Mutating a minibinder against a DUF2190 domain-containing protein

The surface covered by the binder in this exercise was a patch of beta strands and adjoining loops on a DUF2190 domain-containing protein from Bacillota. Hydrophobic side chains lay there among polar and charged ones.

The target sequence was: MNISLNGYGTGYVTLEAAEGLTEGVLAKISANHTAAAAGDGEAFIGPVLSVRDGLALCQLSGICTVAYTGGAPTLGYDMLAADASGGIKTTEAGGRTVLVTAVDSTAMTAEILL

The starting design, a helical minibinder of 81 residues, was: SSEARWARRVAERALKAIEEGNDPKTDADLMQDVTAAKQYVEASGIDKSKVQPIIEQMQGEGHNEESKQKLKNLLEYILSQ

Predicted starting complex, target first:
Amino acid sequence: MNISLNGYGTGYVTLEAAEGLTEGVLAKISANHTAAAAGDGEAFIGPVLSVRDGLALCQLSGICTVAYTGGAPTLGYDMLAADASGGIKTTEAGGRTVLVTAVDSTAMTAEILL
Amino acid sequence: SSEARWARRVAERALKAIEEGNDPKTDADLMQDVTAAKQYVEASGIDKSKVQPIIEQMQGEGHNEESKQKLKNLLEYILSQ
Repeated sequence: MNISLNGYGTGYVTLEAAEGLTEGVLAKISANHTAAAAGDGEAFIGPVLSVRDGLALCQLSGICTVAYTGGAPTLGYDMLAADASGGIKTTEAGGRTVLVTAVDSTAMTAEILL
Repeated sequence: SSEARWARRVAERALKAIEEGNDPKTDADLMQDVTAAKQYVEASGIDKSKVQPIIEQMQGEGHNEESKQKLKNLLEYILSQ
């Protein structure tokens, strides 16, 4: 089955976009009502799906597919942080524990439940 | 207020996109505008009973003509305020 199930049971928020925020990165809250890119090693709220007109759409819940760097995430619960490239990496501290439902080691992506 | 100004802008833009045949489930820019419109309704004291079922559908349902018409109705309601 293809993984294009975004939108079913998925929660979103539109926030103000911090300067320089782009689609495809993982976000954090950087000020009231404001999303910024989560930095390398930081916990994230979810992926940024759209940025325009000073606003950003962020996914807060549901299944999403994210690229990873470094070692493959572990199926089941794993602690993940943003990496330097807009995706995720595994971490021992400072991240966010999420459910990893699939890993594609050829594409270097993981399907996670937020 | 800045919230009302961008709510009208996003509602107009979203309506245009819907009329052109786009769907927020497959168009993230449209989903951004629709999500902003929902947030405006939640914050503004508008009578949510007219629009709440449509808002809930945007989070969970697939694409069909009924859902598109309900979304159009929400956006038109915002613009009429």

Every structure and effect on binding below came from a structure prediction model and should be read as a plausible guess, since nothing was measured. Each candidate was made from the best design so far, called the reference, and replaced it only if predicted to bind better.

The first candidate carried D29->S in binder helix 2. The starting design had no reliable placement on the target, so D29 had no assignable partners. The variant looked like a worse binder than the reference in the prediction and was dropped. It could not be placed reliably either, leaving no contacts to explain the result.

Q59->S changed a glutamine in binder helix 3, likewise without known partners. Predicted binding came out about equal to the reference, and Q59 stayed. The binder's position remained uncertain with the shorter polar side chain.

A36->V enlarged an alanine in binder helix 2 whose contacts were also undefined. For this candidate, the modelled association was disfavored relative to the reference, so A36 was retained. Branched valine generally suits a helix less well than alanine, but without a dependable complex that explanation was only a guess.

D33->Y replaced an aspartate in binder helix 2, again with no assignable partners. From what the model said, the mutation likely enhanced binding greatly, and the candidate became the reference. The binder now took up a defined position, with its Y33 hydrogen bonding to target R52 and D53. Tyrosine reaches farther than aspartate and has a neutral hydroxyl that can both donate and accept hydrogen bonds. It probably suited these oppositely charged neighbors, whereas aspartate may have been repelled by target D53.

Building on the Y33 design, G60->Y added a ring in binder helix 3, where glycine had made no consistent contact with the target.

That summary of the early steps is set out below with each structure in turn.

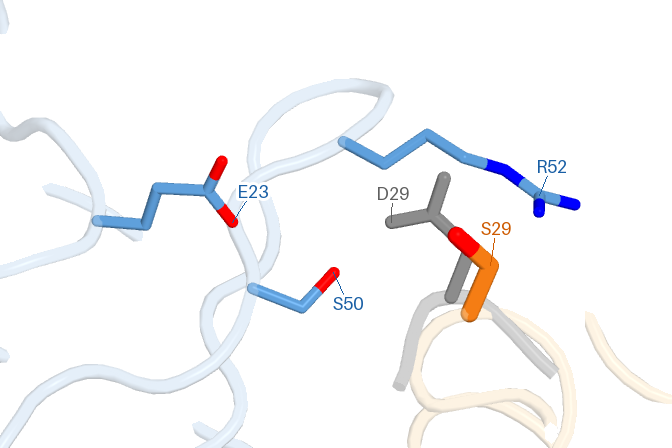
Binder mutation D29->S is shown with target E23, S50 and R52, with the old side chain gray, the new one orange and target residues blue. In every panel, a dashed line is a polar contact in that particular model; the text goes by what most predictions agree on, which may be fewer bonds.



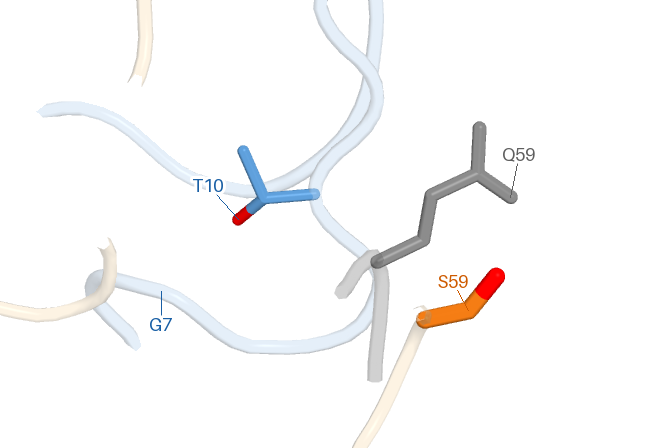
Binder mutation Q59->S is shown with target G7 and T10.



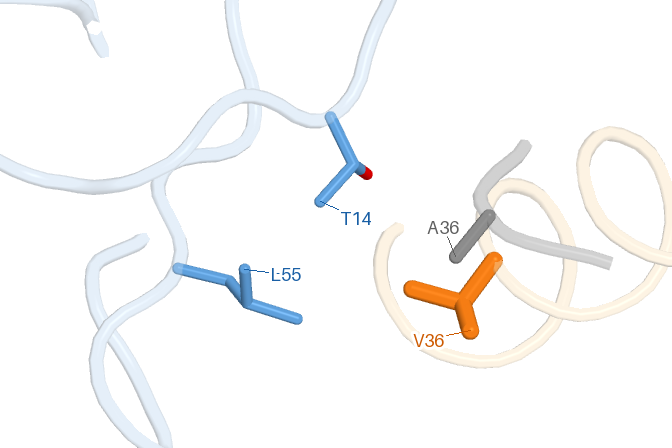
Binder mutation A36->V is shown with target T14 and L55.



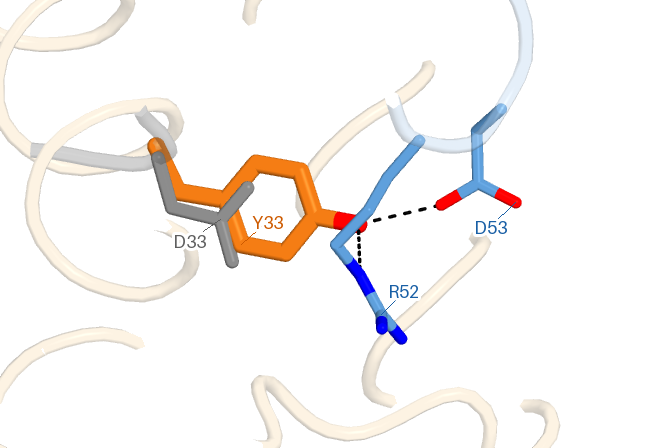
Binder mutation D33->Y is shown with target R52 and D53.

As modelled, the G60->Y variant looked like neither a better nor a worse binder than the reference, and it was not kept. The tyrosine rested against target M1, at the very start of the chain, where a contact apparently added little.

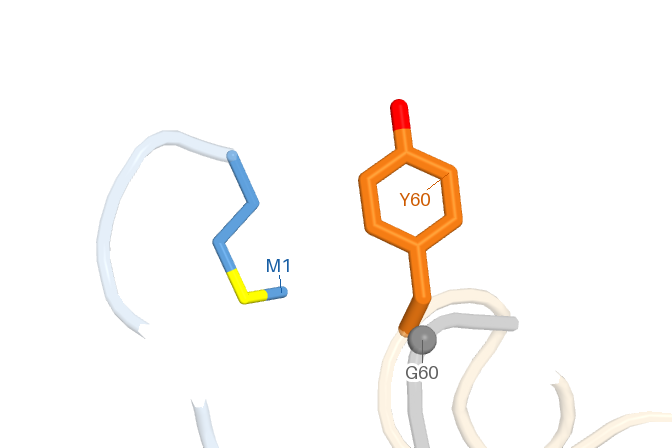
Binder mutation G60->Y is shown with target M1.

W6->H altered a tryptophan in binder helix 1 that lay against target L15 and H33 and hydrogen bonded to target E16. Computed binding came out much weaker than for the reference, so W6 stayed. Histidine touched target E16 and H33 but lost the L15 contact and the hydrogen bond, and binder E3 also lost its bond to target H33. The smaller ring probably could not span the patch that tryptophan covered.

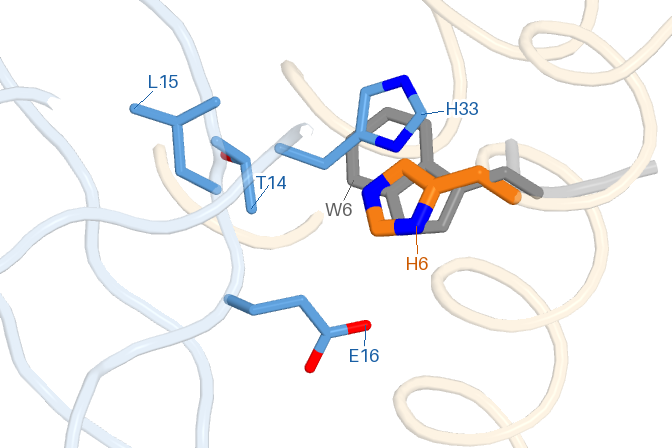
Binder mutation W6->H is shown with target T14, L15, E16 and H33.

Q39->H changed a glutamine in binder helix 2 that leaned on target T14 and hydrogen bonded to its backbone. The predicted association was strongly disfavored relative to the reference, and the candidate was set aside. Histidine kept both interactions and also touched target V13, so the contacts did not explain the loss. A rigid ring may have met the backbone at a less favorable angle than a flexible amide.

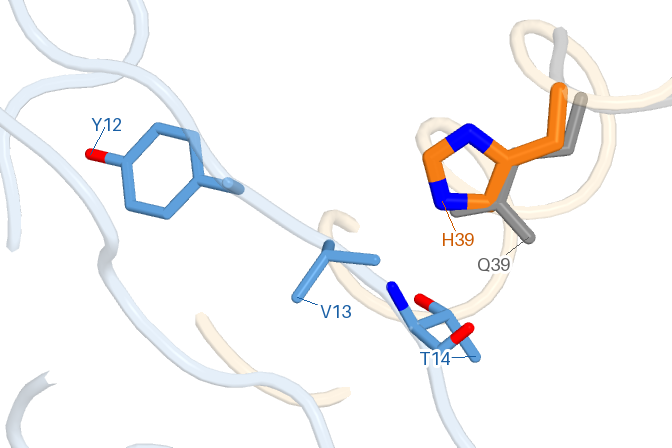
Binder mutation Q39->H is shown with target Y12, V13 and T14.

W6->K put lysine in place of the binder tryptophan that engaged target L15, E16 and H33. According to the model, this likely diminished binding severely, and the reference stood. The binder could no longer be placed with confidence. A flexible, charged chain was presumably no substitute for a broad aromatic face, even with the acidic target E16 nearby.

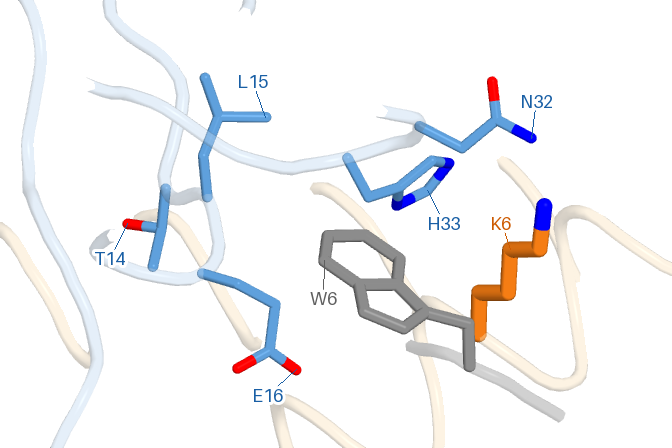
Binder mutation W6->K is shown with target T14, L15, E16, N32 and H33.

Q39->E exchanged the binder amide that bonded to the backbone of target T14 for an acid of similar shape. The variant looked like a worse binder than the reference in the model and was not carried forward. Glutamate still touched target T14 and bonded to its backbone, while binder W6 gained contact with target E16. The contacts gave no clear cause, though holding a charge partly away from water may have been costly.

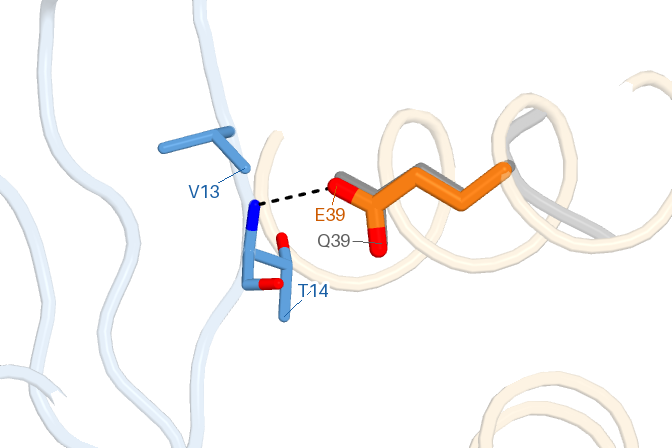
Binder mutation Q39->E is shown with target V13 and T14.

D29->K reversed a charge in binder helix 2. In the reference, D29 hydrogen bonded to target S50 and lay against target R52 in a salt bridge, but also sat near the negative charge of target E23. Predicted binding came out far weaker, and the mutation was rejected. Lysine formed a salt bridge with target E23, bonded to the backbone of target V51 and still touched target R52. Binder W6 gained contact with target E16, but binder A28 left target L49, and binder Q32 stopped packing against target T14 and moved a backbone bond from target S50 to R52. A long positive chain beside an arginine may have unsettled the helix's fit more than the new salt bridge could repay.

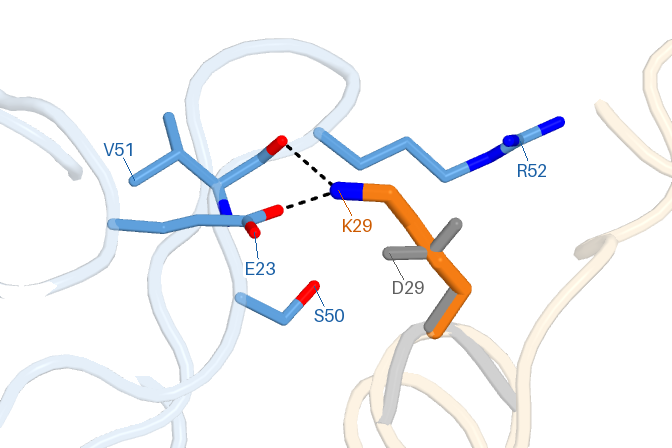
Binder mutation D29->K is shown with target E23, S50, V51 and R52.

E3->Y replaced a glutamate early in binder helix 1 that touched and hydrogen bonded to target H33. The computed association was disfavored relative to the reference, so E3 remained. Tyrosine only grazed target H33, and binder Q32 lost hydrogen bonds to target S50 and the backbone of target L55. Losing the hold on the histidine may have shifted the binder enough to affect its next helix.

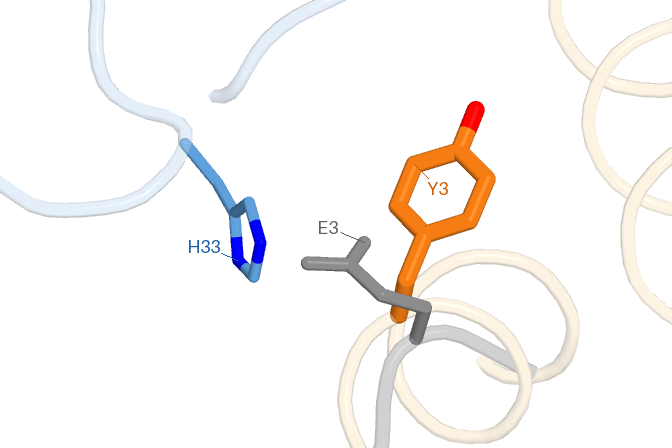
Binder mutation E3->Y is shown with target H33.

D29->G removed the binder side chain that bonded to target S50 and R52 while lying near target E23. From what the model said, this likely enhanced binding, and the candidate, carrying both G29 and Y33, became the reference. Glycine made only faint contact with target S50 and R52. Binder W6 gained contact with target E16, and binder Q32 bonded to the backbone of target R52 while giving up its packing against target T14 and its bonds to the backbones of target S50 and L55. Similar shifts had accompanied lysine, so they were unlikely to explain the gain alone. More plausibly, glycine relieved repulsion from target E23 without adding bulk or positive charge. Serine had also removed the charge and fared worse, but in a design that lacked Y33 and a defined position.

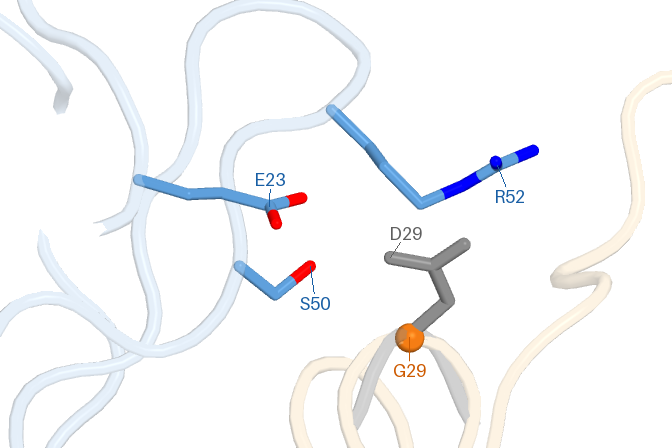
Binder mutation D29->G is shown with target E23, S50 and R52.

Y33->D restored the original residue where the binder's tyrosine now hydrogen bonded to target D53. In the prediction, the variant looked like a far worse binder than the reference, and Y33 was kept. The complex again had no dependable arrangement, which suggested that G29 could not position the binder without the tyrosine.

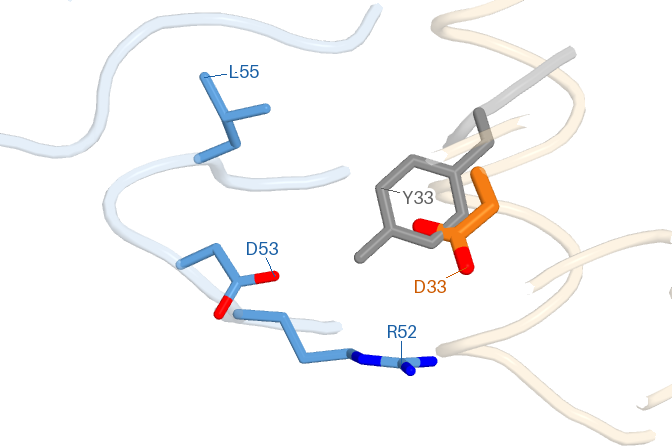
Binder mutation Y33->D is shown with target R52, D53 and L55.

G60->Y was tried on the new reference, in which binder G60 still had no lasting target contact. Modelled binding came out about equal, and glycine stayed. This time the ring lay against target N6. Its change of partner suggested incidental contact, with no specific pocket to fill.

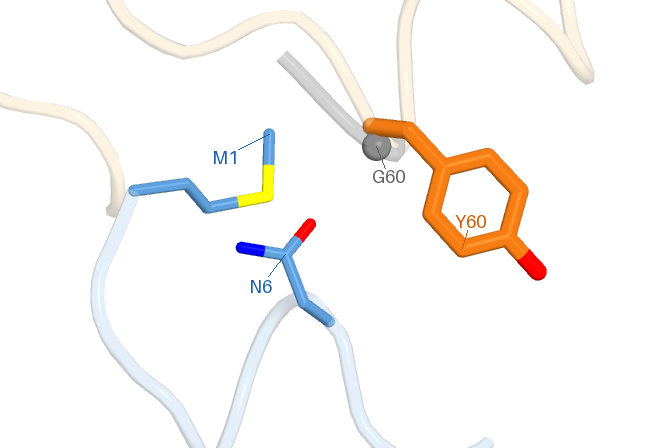
Binder mutation G60->Y is shown with target M1 and N6.

R13->M changed an arginine in binder helix 1 that formed a salt bridge with target E16, bonded to the backbone of target D53 and rested on target L55. The predicted association was disfavored relative to the reference, and R13 was retained. Methionine preserved only the contact with target L55. It could apparently stand in for arginine's hydrocarbon stem but not for its charged tip.

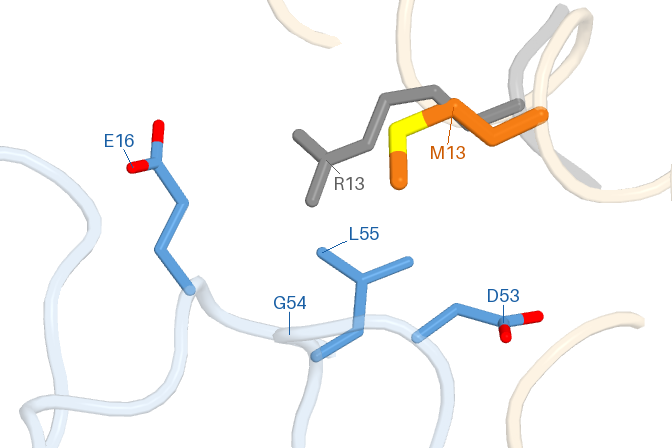
Binder mutation R13->M is shown with target E16, D53, G54 and L55.

W6->Q replaced the binder tryptophan, which now covered target L15, E16 and H33 and hydrogen bonded to that glutamate. The model indicated that this likely diminished binding greatly, and the candidate was dropped. Glutamine kept the hydrogen bond and touched target H33, but no longer packed against target L15 or E16. Together with the histidine and lysine results, this suggested that the large ring's packing mattered more than its hydrogen bond.

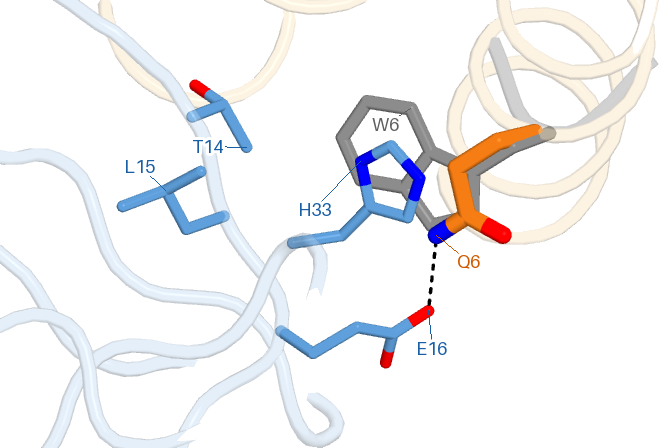
Binder mutation W6->Q is shown with target T14, L15, E16 and H33.

Q32->E introduced a charge in binder helix 2. Q32 bonded through its own backbone to target T14, hydrogen bonded to target S50 and the backbone of target R52, and nestled against target L55, A56 and L57. Computed binding came out much weaker than for the reference, so Q32 stayed. Glutamate kept most of these contacts and touched target R52 but lost the bond to its backbone, although binder Y33 gained a bond to that arginine. Glutamine can donate a hydrogen bond to a backbone carbonyl and charged glutamate cannot, and burying a charge against hydrophobic residues probably added to the cost.

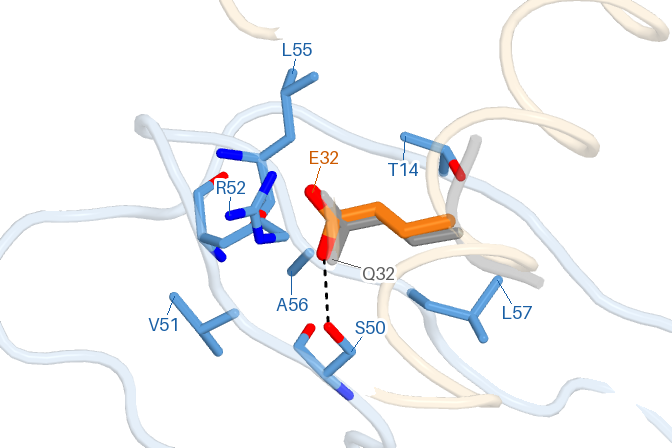
Binder mutation Q32->E is shown with target T14, S50, V51, R52, L55, A56 and L57.

The best design overall was D29->G + D33->Y, which had a confidently modelled interface and was predicted to bind far better than the start.

Its sequence was: SSEARWARRVAERALKAIEEGNDPKTDAGLMQYVTAAKQYVEASGIDKSKVQPIIEQMQGEGHNEESKQKLKNLLEYILSQ

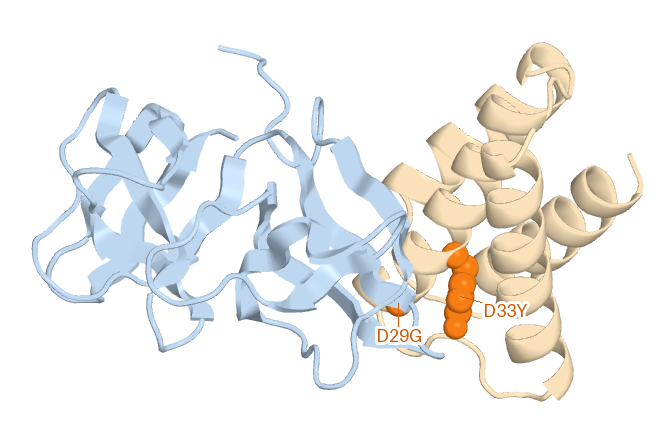
The whole final complex is shown with the target pale blue, the binder pale orange and the side chains that differ from the start as orange spheres.

The predictions favored a binder that met this target with helices 1 and 2. On helix 1, they favored the large aromatic W6 over target L15, E16 and H33, the positive R13 reaching target E16 and the backbone of target D53, and the acidic E3 bonding to target H33. On helix 2, they favored tyrosine at position 33 beside target D53, neutral amides at positions 32 and 39 to bond with the target's backbone, and, with Y33 present, glycine at position 29. Binder V10, M31, T35 and A36 supplied further packing against the strands, and the backbone of binder N22 and D23 bonded to target R52, though of these only A36 was varied.

The predictions argued against smaller polar residues at binder position 6, acids at 32, 33 or 39, histidine at 39, lysine at 29, and trading the charged side chains at 3 and 13 for tyrosine and methionine. The mutations tried in helix 3 made no appreciable difference. Overall, the model favored preserving aromatic packing and well-matched hydrogen bonds over simply adding contacts.